# A minibinder against archaeal prefoldin subunit beta

The target is the beta subunit of archaeal prefoldin, a chaperone that holds unfolded proteins.

Target sequence: MVEDKEIELQSLQQQLQLLSLQKQQLKIQSEEIDHSLNEIEKAKGEMYRLVGPILIKSTKEEIVKDLNDRKSTIDARLQILEKQEDRIKKQITELRSKK

The site combines a pair of strands and their connecting turn, roughly E46 to L55, with the neighbouring helices, including the stretch from L21 to I40. The binder is a 73-residue miniprotein that presents a strand and two helices.

Starting binder: SSDEVHIIAVGGGGQVTADDVRKAMDMLRRKRRENAGEDDEEQQRIQRALDALERILRRAERRERRERRLQNQ

Folding the sequences together gives this model.
């Protein structure tokens, strides 16, 4: 009984660590998009998209739309992870208070 | 101003790898060699693109080191 509770707590904490890693990875992606949006806001002249190793000539309008779409997707995923994180934290708190 | 070249990294998942940037730079270096002595304006455009790719490379390398540290913790 006590051993089962400690195993469950350990499992929940491991899930929390995984979620934290996933959130950090998405935040890195969001930071890269923010950097790109800031750079293109100032930009004049010829613009290219780097897709893999390939340079593709593009327009500011196309690039901004793509970056905003990707940012929206990342923000939605972050919201989902935050809700999952909150649920697990509540489970940990409930488990600890019941002993 | 109108001579500027801007490169925006748009990869799968929002990131480009440092290896991909190096490959793009190698392709442009070949074009720079092929254009040498022919079109000075094109030579300048290629050099500006290489400069932009170098900044993207440094950023990708720093990001990849950060990601490795996260995976090792």
């Amino acid at each position: 009984m006590v051993e089962d509770k400690e195993i469950e707590l350990q499992s929940l904490q491991q899930q929390l660590q995984l979620l934290s890693l996933q959130k950090q990875q998405l935040k890195i992606q969001s930071e890269e998009i923010d950097h790109s949006l800031n750079e293109i806001e100032k930009a004049k002249g010829e613009m290219y998209r780097l897709v893999g190793p390939i340079l593709i000539k593009s327009t500011k309008e196309e690039i901004v739309k793509d970056l905003n779409d990707r940012k929206s997707t990342i923000d939605a995923r972050l919201q989902i992870l935050e809700k999952q994180e909150d649920r697990i934290k509540k489970q940990i708190t409930e488990l600890r208070s019941k002993k | 101003s109108s001579d500027e070249v801007h490169i925006i990294a748009v990869g799968g998942g929002g990131q480009v790898t440092a290896d991909d940037v190096r490959k793009a730079m190698d392709m442009l270096r070949r074009k720079r060699r092929e254009n040498a002595g022919e079109d000075d304006e094109e030579q300048q455009r290629i050099q500006r693109a290489l400069d932009a790719l170098e900044r993207i490379l440094r950023r990708a390398e720093r990001r990849e080191r950060r990601e490795r540290r996260l995976q090792n913790q």

All structures here are computed, as is every verdict on whether a change helps, harms or preserves binding; nothing is measured.

## The binder's helices and the loop after its strand

What happens when the starting design takes M27R/R45H/Q71L? Predicted affinity increases, and this becomes the running best. Binder R45 only grazes target E46, whereas H45 lies against both E46 and Y48 and hydrogen-bonds to them. Binder L71 trades glutamine's faint contact with target Q25 for a hydrophobic one with L21, while R27 stays peripheral, near target P53 and I54. The histidine and leucine are plausible contributors, but this round cannot separate the three changes.

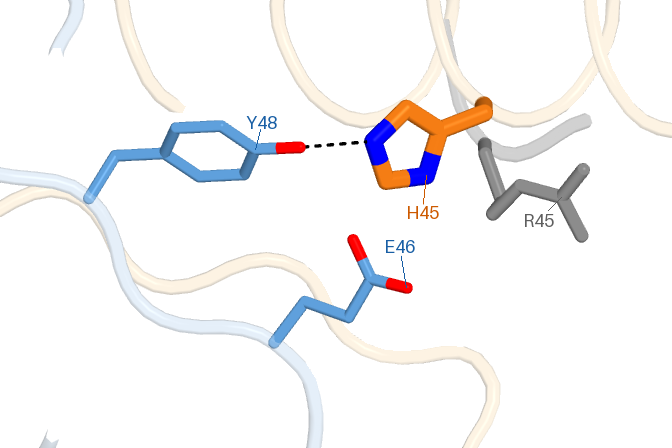
R45H beside target E46 and Y48, with the old side chain in gray, the new one in orange and target residues in blue. Here and below, any dashes link polar atoms that lie close in one sampled model; the discussion ignores those that don't recur across predictions.

How does R59V fare in the binder's second helix? It ranks far worse and is dropped. R59 lies against target E32 and H35 and forms a salt bridge with E32; the short, uncharged valine makes no lasting contact. Binder R27 gains a hydrogen bond to the target's P53 backbone, but binder I8 loses target S36 and L67, and G11 loses its bond to target R70. The arginine may therefore help position the whole binder.

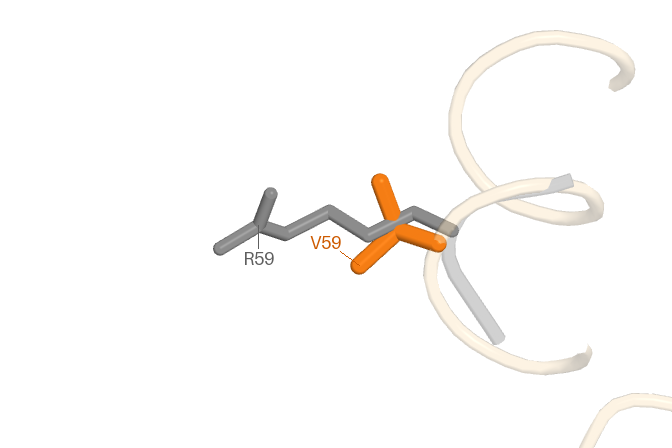
R59V, with the old binder laid onto the new pose and no target residue close enough to be drawn.

Does G14Q, in the loop after the binder's strand, make a difference? The ranking is essentially unchanged, so G14 stays. Glycine and glutamine both merely brush target R70, and the added side chain finds no firm partner.

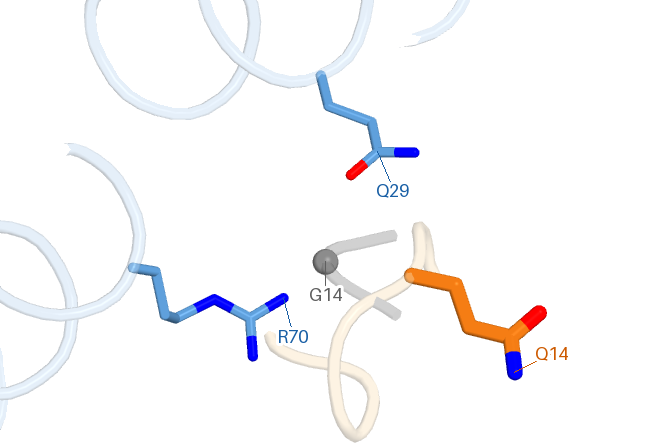
G14Q near target Q29 and R70.

## The paired strand and the target's turn

What does H6N do within the binder's strand? The design is predicted to bind better and becomes the running best. Like histidine, N6 rests on target A43, hydrogen-bonds to the K44 backbone and pairs backbone to backbone with E46 and Y48. It adds contact with M47 and another hydrogen bond to the E46 backbone. The compact amide seems well suited to these exposed backbone groups, enough to outweigh looser packing of binder I8 on target S36 and L67 and of H45 on E46.

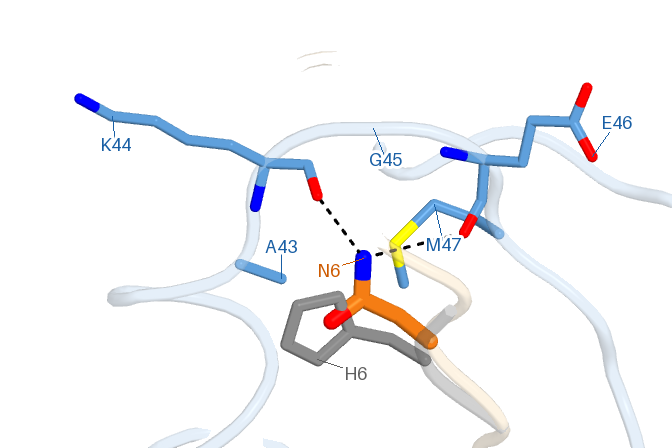
H6N among target A43, K44, G45, E46 and M47.

And A9F, further along the strand? Predicted affinity decreases, and the change is set aside. Alanine lightly touches target S36 and L50, and the much larger ring does no more than skim L50 and L67. Binder N6 loses its extra bond to target E46, and H45 no longer packs against Y48, suggesting that the bulk disturbs the strand pairing.

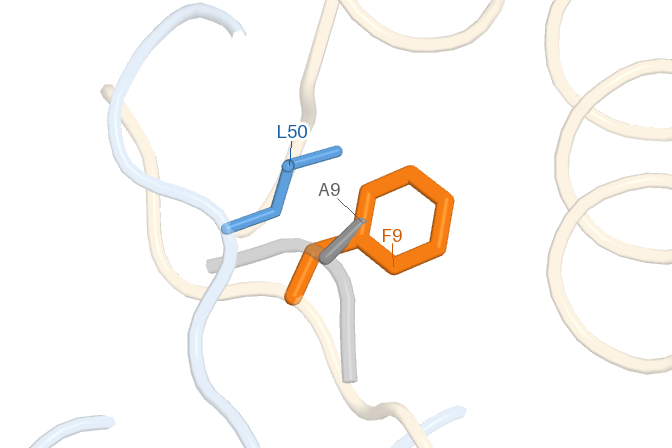
A9F beside target L50.

What comes of A9V/D20Y/V21L? This combination ranks far worse and is discarded. In the running best, binder D20 sits on the target's G52–P53 turn, while A9 and V21 lie at the fringe of target L50. All three replacements are larger, so crowding is possible, but the variant cannot be placed reliably on the target and no single change can be blamed.

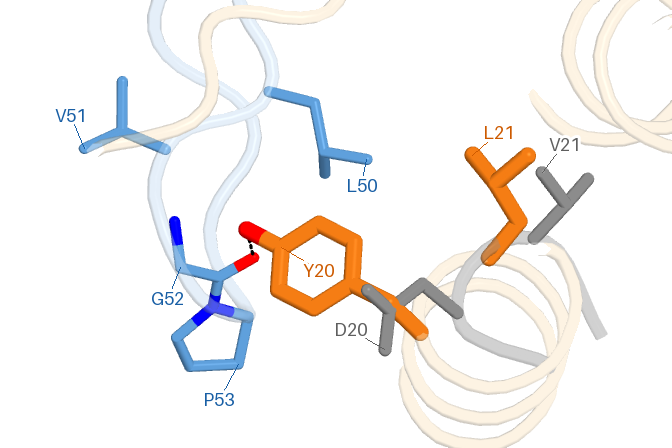
D20Y and V21L near target L50, V51, G52 and P53.

How does A9G compare? Predicted affinity holds about level, and alanine remains. Glycine keeps only a faint contact with target L50, so the alanine's methyl group apparently contributes little.

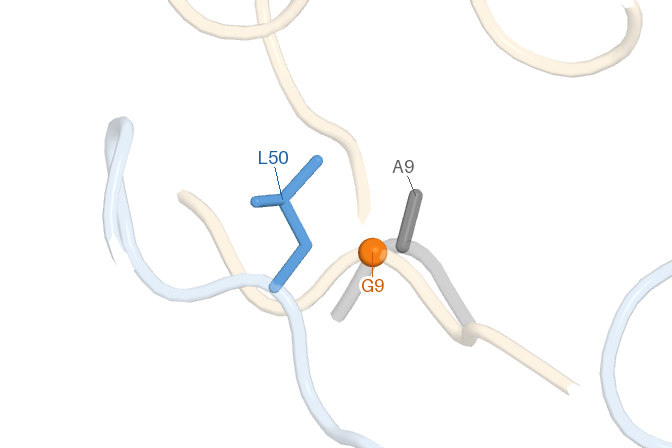
A9G beside target L50.

What is the effect of K23S in the binder's first helix? It ranks about the same and is not adopted. Lysine leans on target P53, which serine hardly reaches. That contact appears dispensable, perhaps because binder D20 and A24 also cover the proline.

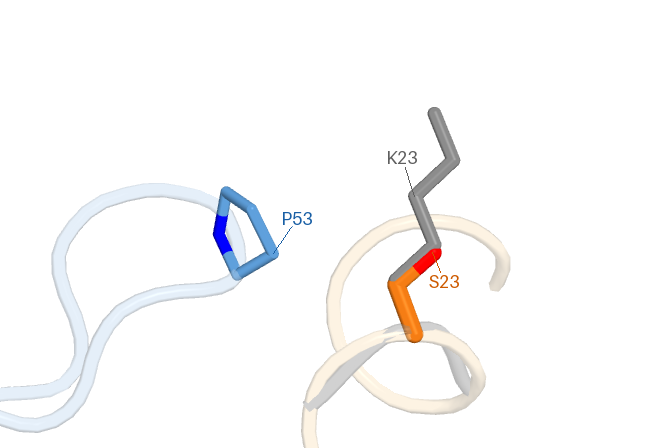
K23S beside target P53.

## The target's acidic patch and the ends of the binder's strand

Where does R59K leave the design? It is predicted to bind far worse, so arginine stays. Lysine keeps the positive charge but holds neither target E32 nor H35. Binder R63 also loses its packing on target I28 and E32, and Q15 leaves target Q29, although H45 regains packing on E46. Taken with R59V, this suggests that charge alone is insufficient and that arginine's reach and flat, hydrogen-bonding guanidinium group matter.

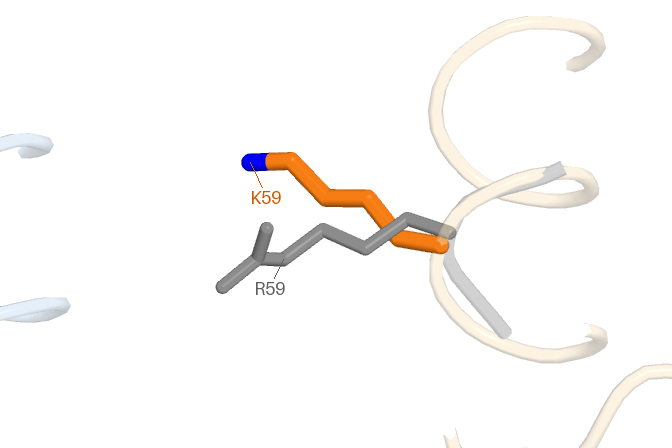
R59K, with the old binder laid onto the new pose and no target residue near enough to show.

What about S2T, near the binder's amino terminus? There is no appreciable change in rank, and serine is retained. Both small hydroxyl-bearing residues only graze target G45, leaving the extra methyl little to do.

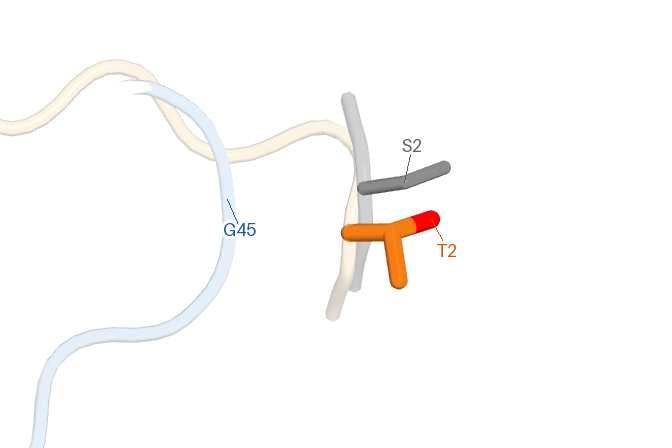
S2T near target G45.

How does the strand respond to A9P? Predicted affinity increases, making this the running best. Proline touches target S36 and L50 as lightly as alanine does, so the contacts do not explain the gain. The flanking binder residues I8 and V10 make the backbone bonds to the target, and a proline between them may fix a favorable backbone shape without adding much bulk.

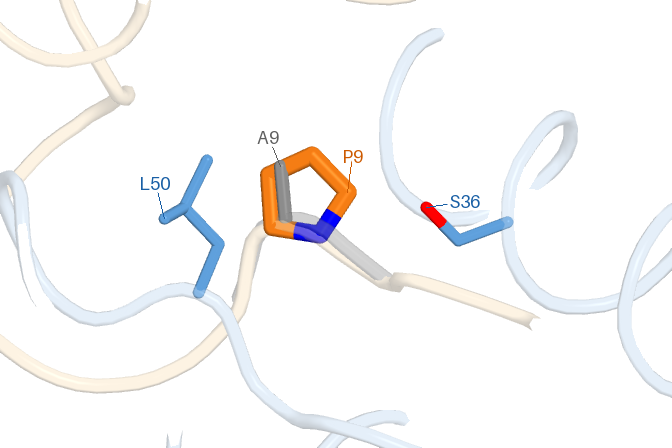
A9P beside target S36 and L50.

## The target's turn, strands and long helix

What follows from I7D/A24V/L71D? The design ranks far worse and is not kept. In the running best, binder I7 rests on target L55, A24 on P53 and L71 on L21. The variant has no dependable modelled position on the target. Two charged aspartates facing leucines would be unfavorable, and valine could crowd the turn, but their separate effects are unknown.

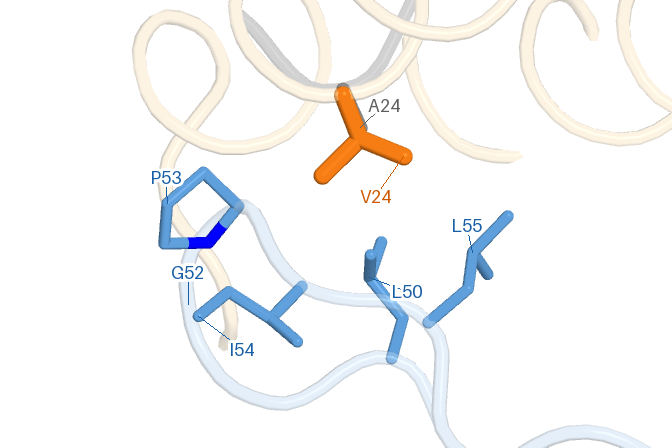
A24V, with the variant laid onto the earlier design's pose, near target L50, G52, P53, I54 and L55.

Does D20E shift the prediction? Predicted affinity is much the same, so D20 stays. The longer acid still lies against target G52 and P53. Binder K23 loses its contact with P53, which, as with K23S, seems to cost little.

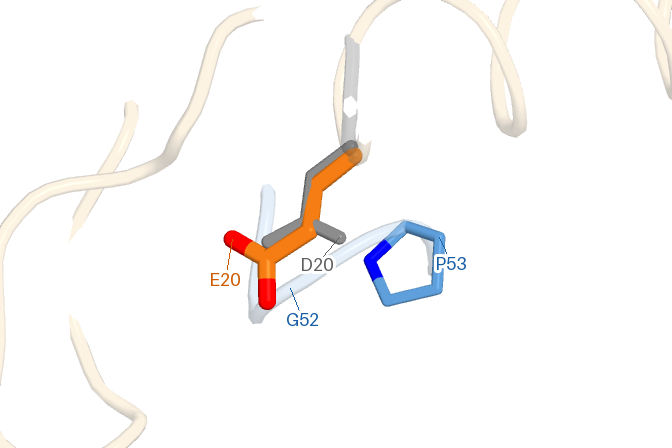
D20E against target G52 and P53.

What does R63Y bring to the binder's second helix? It is predicted to bind worse and is left behind. Arginine lies across target I28 and E32 and forms a salt bridge with E32; tyrosine keeps only the I28 contact. Packing is also lost between binder R59 and target E32, binder Q15 and target Q29, and binder L28 and target L55. A neutral ring seems to satisfy only the hydrophobic half of this patch.

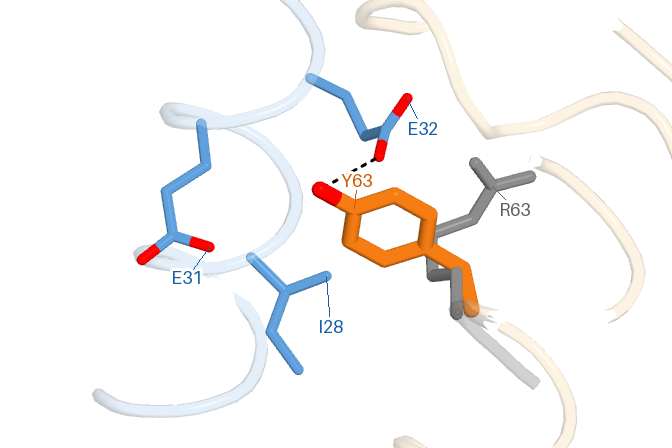
R63Y beside target I28, E31 and E32.

How does P9I rank against the running best? Far worse, and proline is retained. Isoleucine only skims target Y48, R49 and L50. Binder R27 settles onto target I54, but the start of the binder's strand loosens: E4 loses its hydrogen bonds to target K44 and E46, and V5 comes off Y48. As with phenylalanine, a bulky residue at position 9 appears to upset the pairing some distance away.

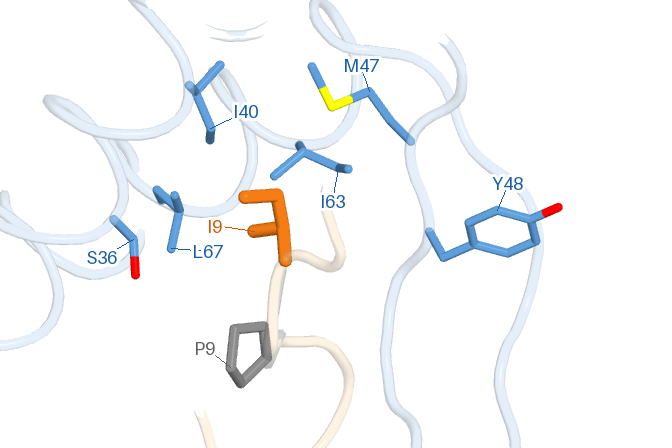
P9I, with the old binder laid onto the new pose, among target S36, I40, M47, Y48, I63 and L67.

What happens with L71W, near the end of the second helix? The two designs rank about equally, and leucine stays. Tryptophan rests on target L21 just as leucine does. Binder E67 gains packing and a hydrogen bond with target Q25, while R59 loses its packing on E32. The position evidently has room for a larger hydrophobic group, with no net benefit.

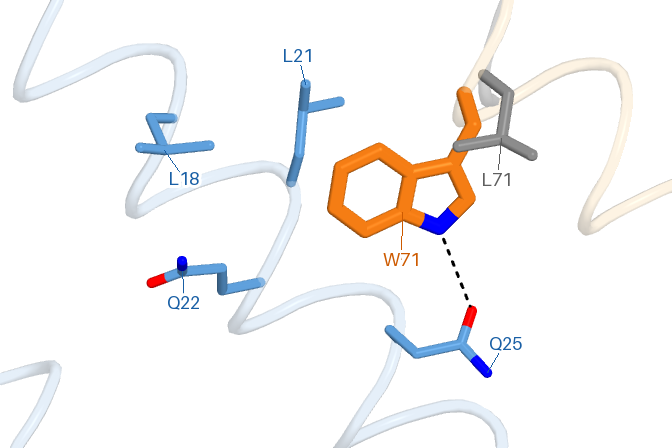
L71W near target L18, L21, Q22 and Q25.

What is the outcome of A24H/R27W/R66Q? Predicted affinity decreases sharply, and the running best stands. Binder H24 keeps alanine's contact with target P53, bonds to its backbone and reaches L55, but W27 lacks even arginine's faint contacts. Q66 still touches target I28 but gives up the salt bridge to E31. Binder I7 gains target L50, while K23 loses P53, L28 loses L55 and H45 loses its bond to E46. The missing salt bridge and crowding at the turn are both possible causes, and neither is isolated.

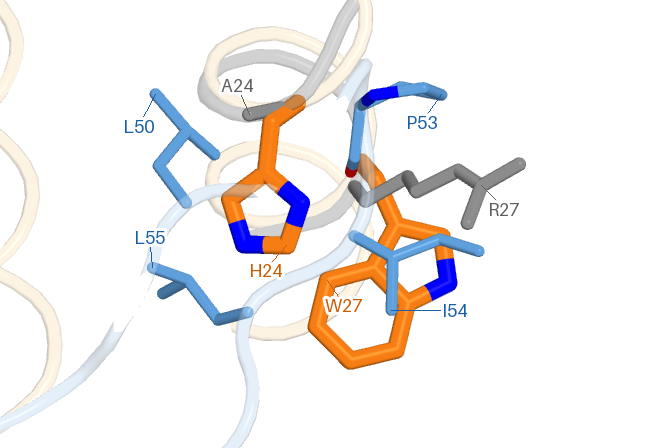
A24H and R27W near target L50, P53, I54 and L55.

## The whole interface

The best design carries H6N/A9P/M27R/R45H/Q71L. It ranks far better than the start, and its interface is predicted with confidence.

Final binder: SSDEVNIIPVGGGGQVTADDVRKAMDRLRRKRRENAGEDDEEQQHIQRALDALERILRRAERRERRERRLLNQ

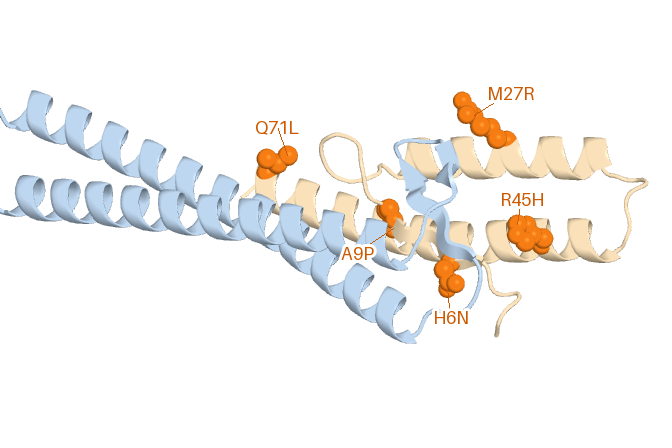
The final complex, with the target in pale blue, the binder in pale orange and side chains that differ from the start as orange spheres.

The predictions favor a binder strand that extends the target's sheet, with positions 4, 6, 8 and 10 pairing with the backbone of target E46, Y48 and L50. Hydrophobic side chains surround this pairing: binder V5 on target Y48, I7 on L55, and I8 on I40, M47 and I63. Asparagine is preferred to histidine at position 6, and proline does best of the residues tried at 9.

Along the target's helix, they favor arginines at binder positions 59 and 63, both bridging to target E32, with R66 meeting E31 on less direct evidence. Leucine or tryptophan at 71 covers target L21. Binder H45 against target E46 and Y48, and a small A24 against P53, belong to the best design but are not tested alone.

The models argue against valine or even lysine at 59, tyrosine at 63 and bulky side chains at 9. More tentatively, they disfavor acids facing the target's leucines and large groups crowding its turn. Binder positions 2, 14, 20 and 23 tolerate the modest single changes tried, with no predicted gain.